# Reshaping a minibinder for guanylate kinase

The target is guanylate kinase from an Actinomycetota bacterium.

Target sequence: MSAKLVVLAGPSGVGKGTVVRELVRQKPQVFLSVSVTTRKPRPEESHDDHYIFLNEQEFENEVQKGNLLEHAQFAGYMYGTPRKPVEERIKNDQTVVLEIDLQGARQIKKSMPEAFLVLLKPPSIEELKRRLIERGTEKPEELELRLKVAMGELEAEKEFDAVVINEDVQSAVGQLITLLHLK

Starting binder sequence: QLLTEDEKEDLFPLTVQAFLIENGLDNSALNFKKRTKLRDELLSKPFTSPKEFIKAAKEILEEARKQ

Here is the predicted structure of the unmutated complex.
């Protein structure tokens, strides 16, 4: 069975972006949806390659027009999935991957129940904590909040069709290729 | 001694996410206009610790949710 729409969710620090970029590198027939966001671009980020950057009013306009498949708040900013590119790729029988959070995944499941939902998990909570510390989460209260959010997201495992443990990027990508029946 | 604006800006979105999880709410519970207003209100106030900020933010979020 080939899934046309795939949702990859997982907590901050699990390595979701790295896994999805390597998946697309190995399987260029897969389309990775480019999210819209209200976050300011970082110096290393380019337009349409990482995100489509909107101000808050522009983002609200897209919501009101029904131009987003899902949208969610994350780290103080809004993120959303443009509807048109996703629908166009699905019509052309191309596999589409959405890299989104738990709240977005729930929206997709409700509106498109045929979507295949994958939860990317760390090998353990201790490993996730170590990765967050390495990324420079220096304040104990901030780390505690990040872990609480991550644990809440991992508790939603039953809402997903499959789980992939990210011990290393190549192993996680191999599991995804198998799960999605990619050639 | 006081939290900087940057420190408050980092703490606010995490506090919102934790609040939603603690109360079994999804992101639609607070639209981003209301969220932005609450963020700006908290950024304008002095706080001496992250714990103090988080407590104040959760109280304001709870009051906003009831409206």
């Amino acid at each position: 069975m080939s899934a046309k729409l795939v949702v990859l969710a997982g907590p901050s620090g699990v390595g979701k972006g790295t896994v999805v970029r390597e998946l697309v590198r190995q399987k260029p027939q897969v389309f990775l949806s480019v999210s819209v966001t209200t976050r300011k671009p970082r110096p290393e980020e380019s337009h349409d390659d990482h995100y489509i950057f909107l101000n808050e009013q522009e983002f609200e306009n897209e919501v009101q027009k029904g131009n987003l498949l899902e949208h969610a708040q994350f780290a103080g900013y809004m993120y959303g999935t443009p509807r048109k590119p996703v629908e166009e790729r699905i019509k052309n029988d191309q596999t589409v991957v959405l890299e989104i959070d738990l709240q977005g995944a729930r929206q997709i499941k409700k509106s498109m129940p045929e979507a295949f939902l994958v939860l990317l998990k760390p090998p353990s909570i201790e490993e996730l904590k170590r990765r967050l510390i390495e990324r420079g989460t220096e304040k104990p209260e901030e780390l505690e909040l990040r872990l609480k959010v991550a644990m809440g997201e991992l508790e939603a495992e039953k809402e997903f069709d499959a789980v992939v443990i990210n011990e290393d990027v190549q192993s996680a990508v191999g599991q995804l290729i198998t799960l999605l029946h990619l050639k | 001694q006081l939290l900087t604006e940057d420190e408050k800006e980092d703490l606010f979105p995490l506090t919102v996410q934790a609040f939603l999880i603690e109360n079994g709410l999804d992101n639609s519970a607070l639209n981003f206009k209301k969220r932005t207003k609450l963020r700006d209100e908290l950024l304008s106030k002095p706080f001496t610790s992250p714990k103090e900020f988080i407590k104040a933010a959760k109280e304001i979020l709870e009051e906003a949710r009831k409206q």

All structures and binding outcomes here are computed, and none has been tested by experiment.

## Phenylalanine in place of Leu30

What does an aromatic ring do in this binder loop?

Prediction: Computed binding is about the same, so the starting design stays the parent. Neither version settles into a reliable position on the target, leaving no contacts to compare.

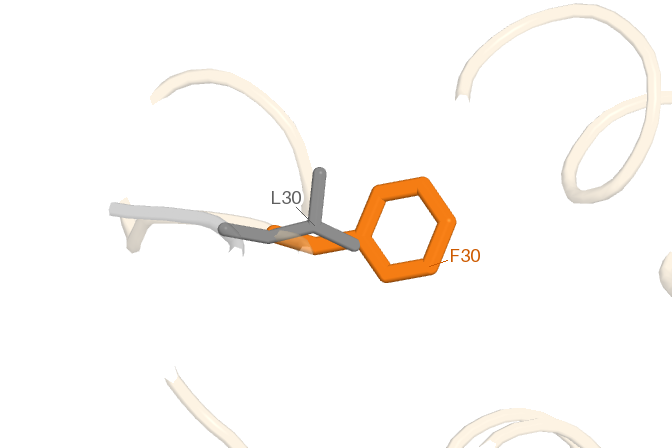
Phenylalanine (orange) in place of Leu30 (gray), with no target residues, elsewhere blue, near enough to draw. Throughout, dashed lines are the polar contacts of just the one model drawn; some don't hold up in repeat predictions, and the text doesn't count them.

## Lysine in place of Leu11

Does a positive charge suit this spot in the binder's first helix?

Prediction: The replacement is computed to be unfavorable and is dropped. With the placement of both parent and variant uncertain, contacts cannot say why.

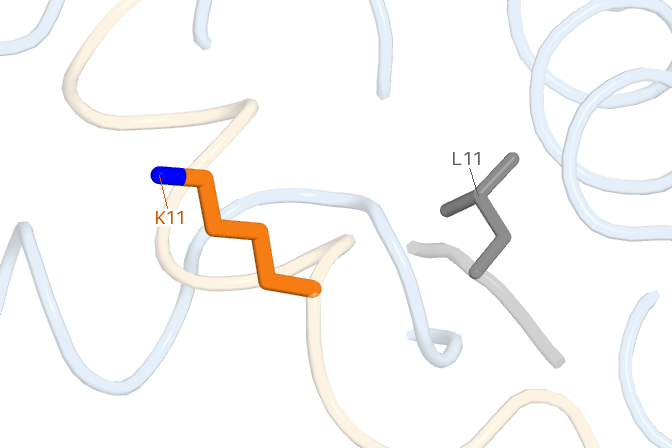
Lysine in place of Leu11, with the parent laid onto the variant's pose.

## Valine in place of Leu14, glutamine in place of Phe32

What if the first helix gets a smaller side chain and the second a polar one?

Prediction: Modelled binding hardly moves, and the parent stays. The binder still lacks a well-defined docking position, so little can be learned about either site.

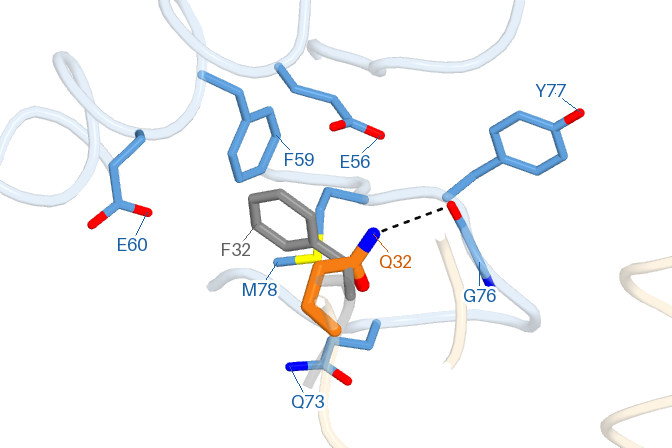
Glutamine in place of Phe32, near target residues including Gln73, Tyr77 and Met78.

## Glutamine in place of Arg35

How does a neutral amide compare with a long, charged side chain in the second helix?

Prediction: This replacement is predicted to stabilize the complex greatly, and the variant becomes the parent. The binder now docks in a credible position, where its Gln35 rests against target Ala75 and hydrogen-bonds to that residue's backbone. Glutamine may have the reach and geometry to anchor the helix to this target loop.

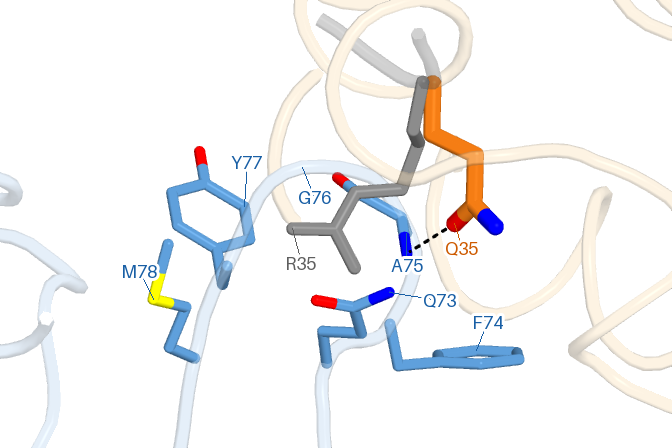
Glutamine in place of Arg35, beside target residues Gln73 through Met78.

## Tyrosine in place of Ile54

Does the third helix benefit from a larger, aromatic side chain?

Prediction: Expected binding is weaker, so isoleucine stays. Binder Ile54 lies against target Glu141 and Leu145, while tyrosine keeps only Leu145. Binder Pro50 gains contact with target Glu142, but binder Arg39 stops packing against target Gly76. The ring may be nudging the binder out of its seat.

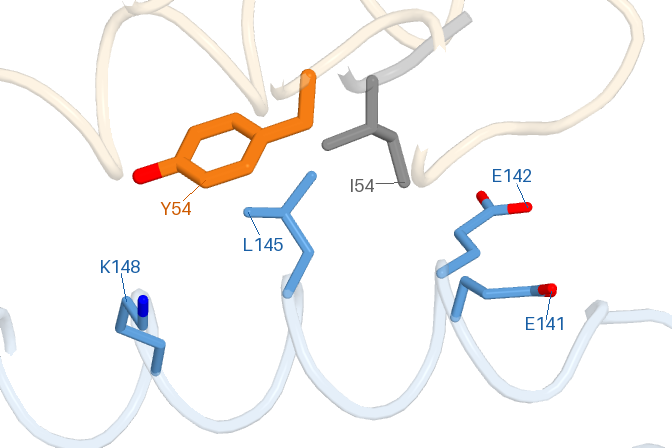
Tyrosine in place of Ile54, with target Glu141, Glu142, Leu145 and Lys148.

## Lysine in place of Gln35

Can a flexible amine do the amide's job?

Prediction: Lysine is predicted to destabilize the complex, and the parent keeps Gln35. The hydrogen bond and packing with target Ala75 disappear, and lysine finds no lasting partner. Binder Val16 and Asn27 also lose their packing against target Phe74. Since arginine fares poorly too, this position seems to prefer an amide to a long, positive side chain.

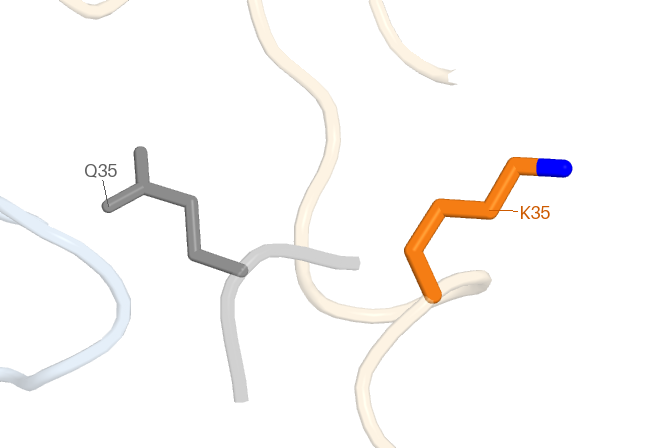
Lysine in place of Gln35, with the parent laid onto the variant's pose.

## Asparagine in place of both Asp6 and Leu14

What comes of adding these amides to the first helix?

Prediction: The pair is computed to be highly unfavorable and is discarded. In the parent, Asp6 only grazes target Arg42, whereas Leu14 nestles among target Leu145, Arg146 and Val149. The variant can no longer be placed reliably. Losing leucine's nonpolar packing is the likelier cause, though neither replacement is tested alone.

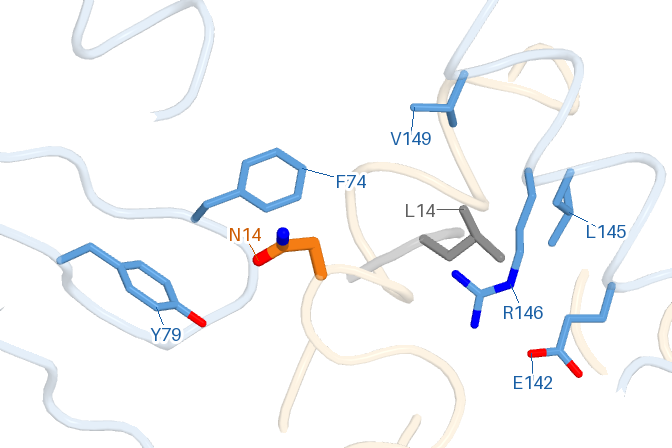
Asparagine in place of Leu14, laid onto the parent's pose near target Leu145, Arg146 and Val149.

## Tyrosine in place of Ala18

What happens when a methyl group facing a target helix gives way to a ring?

Prediction: The computed effect is roughly neutral, and the parent is retained. Tyrosine keeps alanine's contact with target Leu145 and also reaches target Lys148. However, binder Glu22 loses its salt bridge and packing with that lysine, and binder Leu14 loses target Val149. The gains and losses plausibly cancel.

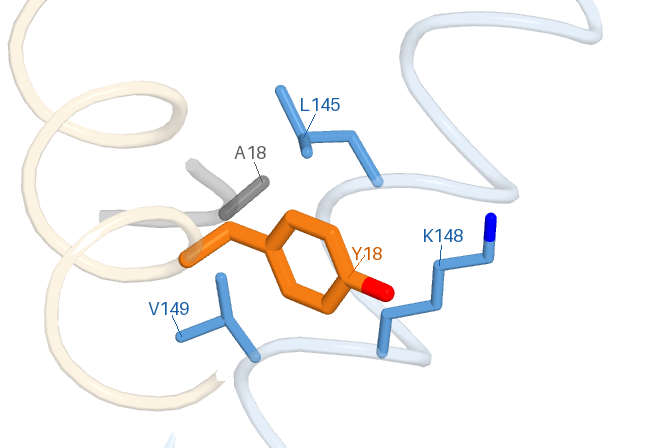
Tyrosine in place of Ala18, with target Leu145, Lys148 and Val149.

## Threonine in place of Asn27

Is one small polar residue as good as another in this binder loop?

Prediction: Modelled binding is far weaker, so asparagine stays. Binder Asn27 hydrogen-bonds to the backbone of target Gln73 and leans on target Phe74. With threonine, no dependable docking remains. Its shorter, branched side chain may be unable to reach a hydrogen-bonding partner.

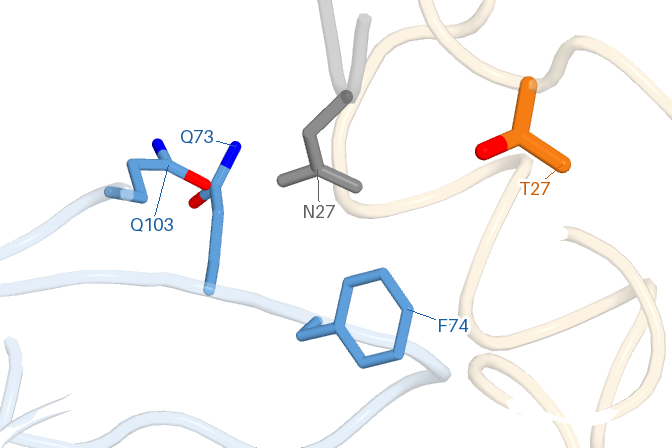
Threonine in place of Asn27, laid onto the parent's pose near target Gln73, Phe74 and Gln103.

## Leucine in place of Val16

Does a longer aliphatic side chain suit the first helix here?

Prediction: Leucine is computed to be favorable and joins Gln35 in the new parent. Like valine, it touches target Phe74 and Ala75. The gains are elsewhere: binder Leu20 and Phe32 now meet target Phe74, and binder Thr36 meets target Gly76. Leucine, generally a better helix former, may help both helices settle around the target's ring.

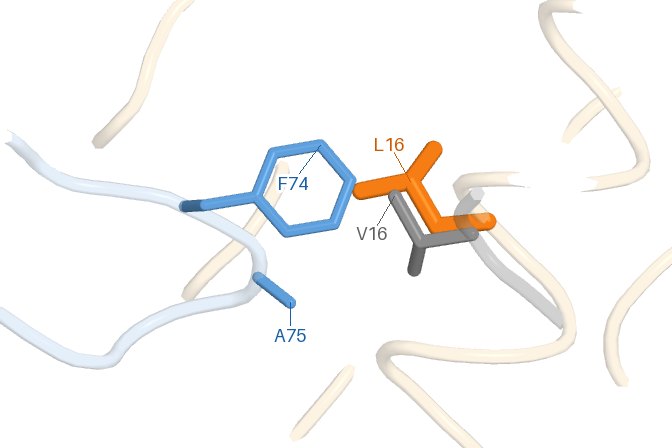
Leucine in place of Val16, with target Phe74 and Ala75.

## Methionine in place of Arg39

What if this second-helix side chain stays long but loses its charge?

Prediction: The replacement is predicted to destabilize the complex severely and is not kept. Binder Arg39 hydrogen-bonds to the backbone of target Gly76 and lies along Gly76 and Tyr77. Methionine cannot donate that bond and only brushes the target loop.

Binder Glu9 also loses its links to target Lys40 and Tyr77, and binder Pro13 leaves that tyrosine. New contacts, including a salt bridge from binder Glu7 to target Lys139, apparently cannot compensate.

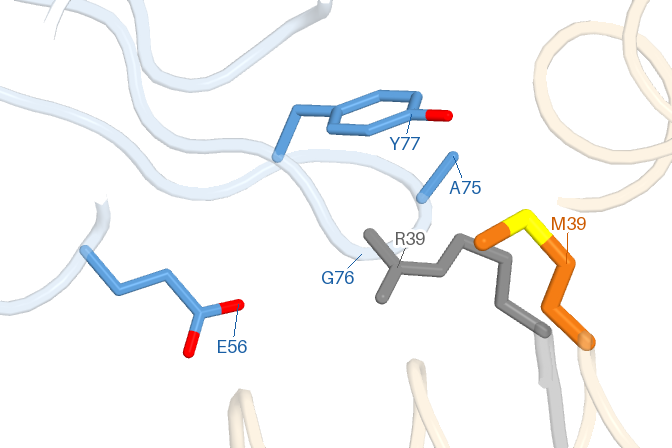
Methionine in place of Arg39, with target Glu56, Ala75, Gly76 and Tyr77.

## Tyrosine in place of Asp10, glutamine in place of Thr36

How do larger hydrogen-bonding side chains fare in the first and second helices?

Prediction: Expected binding is much weaker, leaving the parent unchanged. Binder Tyr10 trades aspartate's salt bridge with target Arg42 for packing there and a hydrogen bond to target Arg146. Binder Gln36 still touches target Gly76 and adds a hydrogen bond to target Glu56, while binder Phe32 loses target Phe74. The lost charge pair and aromatic packing may outweigh the new bonds, but the replacements' effects cannot be separated.

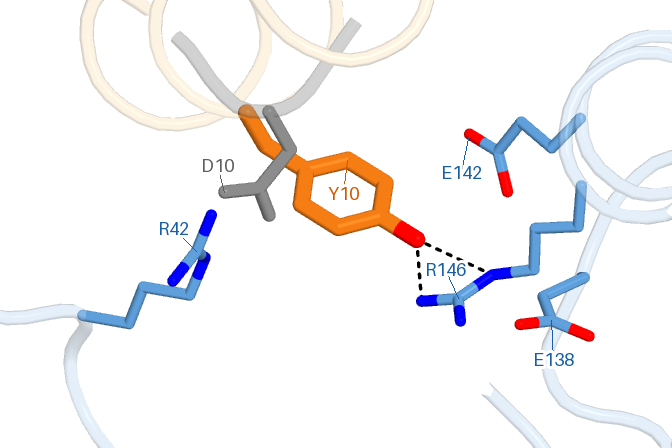
Tyrosine in place of Asp10, with target Arg42, Glu138, Glu142 and Arg146.

## Threonine in place of Asp6, valine in place of Arg39

Do compact, branched residues suit these charged helical positions?

Prediction: Together they are computed to be strongly unfavorable, and both are dropped. Binder Asp6 only skims target Pro43, and threonine makes no stable contact. Valine lacks arginine's hydrogen bond to target Gly76, and binder Leu20, Asn27 and Phe32 all lose packing with target Phe74. The methionine variant points to arginine's removal as the main cause, although Thr6 could contribute.

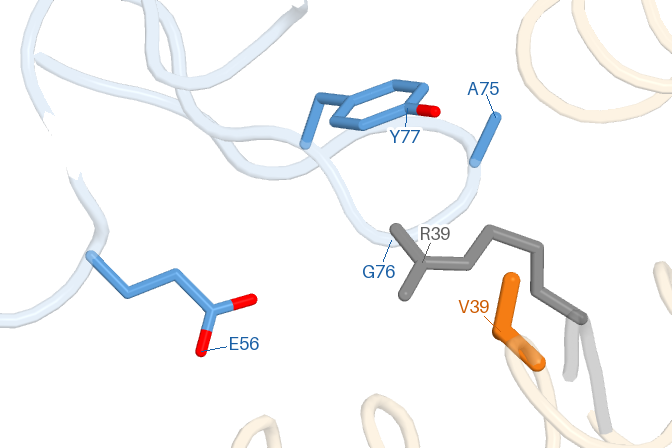
Valine in place of Arg39, with target Glu56, Ala75, Gly76 and Tyr77.

## Valine in place of Ala18, glutamine in place of Pro50

What about modest extra bulk in the first helix and an amide in the third?

Prediction: Computed binding is stronger, and this variant becomes the parent. Binder Val18 keeps contact with target Leu145 and adds Lys148. Binder Gln50 preserves proline's contact with target Lys139 and hydrogen-bonds to the backbone of target Glu142, which proline's side chain cannot do.

These gains seem to outweigh lost packing between binder Ile21 and target Val149, and between binder Glu22 and target Lys148. The latter pair's salt bridge survives, unlike with Tyr18. Neither replacement can be credited alone.

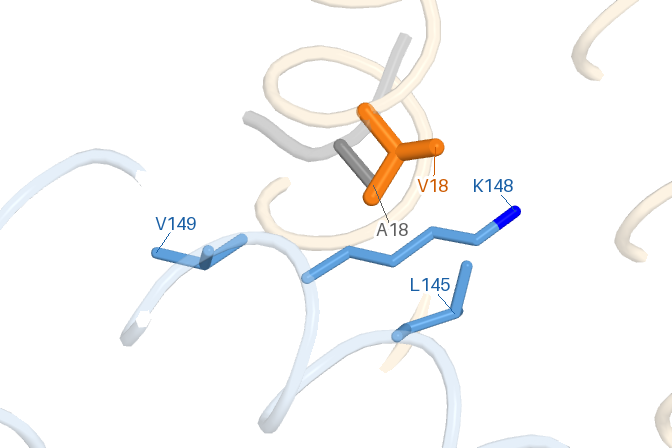
Valine in place of Ala18, with target Leu145, Lys148 and Val149.

## Glutamine in place of Asn27

Does lengthening the binder loop's amide matter?

Prediction: Modelled stability is essentially unchanged, so Asn27 remains. Glutamine still touches target Phe74, but exchanges the backbone hydrogen bond at target Gln73 for a hydrogen bond and packing with target Gln103. Finding another partner may explain why it is tolerated where threonine is not.

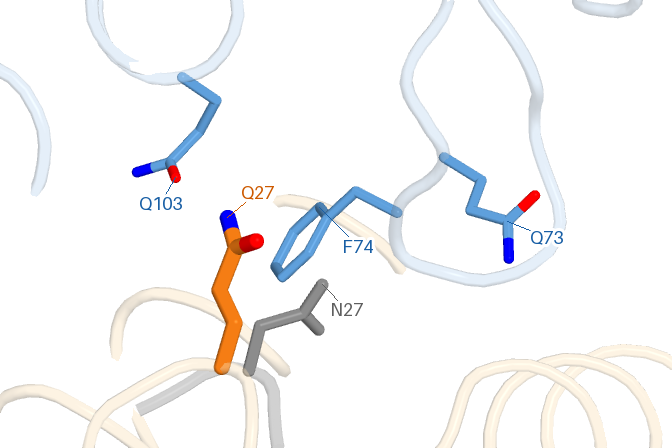
Glutamine in place of Asn27, with target Gln73, Phe74 and Gln103.

## Alanine in place of Pro13

What does removing the proline from the first helix do?

Prediction: Expected binding stays about level, and the parent keeps proline. Binder Pro13 sits against target Phe74, Ala75 and Tyr77, whereas alanine makes only glancing contact. Binder Gln35 also loses packing with target Ala75. The contacts do not explain why these losses cost so little.

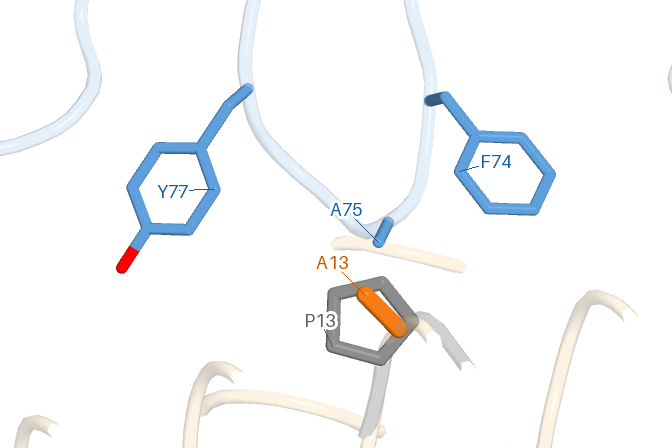
Alanine in place of Pro13, with target Phe74, Ala75 and Tyr77.

## The design with Leu16, Val18, Gln35 and Gln50

The best design overall carries these four replacements. Its interface is modelled with confidence, and its predicted binding is far stronger than the starting design's.

Final binder sequence: QLLTEDEKEDLFPLTLQVFLIENGLDNSALNFKKQTKLRDELLSKPFTSQKEFIKAAKEILEEARKQ

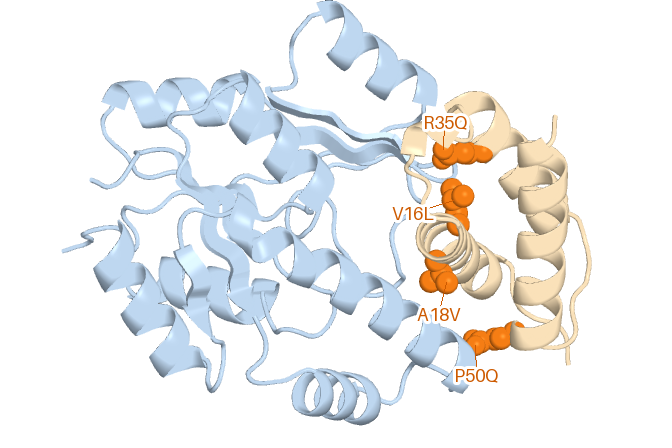
The final complex, with the target pale blue, the binder pale orange and side chains that differ from the start as orange spheres.

## What this target wants from a binder

The predictions favor hydrogen bonds to the target's backbone around Phe74: binder Gln35 to Ala75, binder Arg39 to Gly76, and binder Asn27 to Gln73, with glutamine also tolerated at position 27. Nonpolar binder residues Leu16, Leu20 and Phe32 surround the target's ring.

Along the target helix bearing Leu145, the models favor aliphatic side chains at binder positions 14, 18 and 54, possibly aided by an amide at 50. Acidic binder residues Glu5 and Glu9 pair with target Lys40, binder Asp10 with target Arg42, and binder Glu22 with target Lys148.

The predictions argue against a positive charge at binder position 35, a nonpolar residue at 39, threonine at 27 and tyrosine at 54. Paired replacements also caution, less conclusively, against making position 14 polar or removing the charge at 10.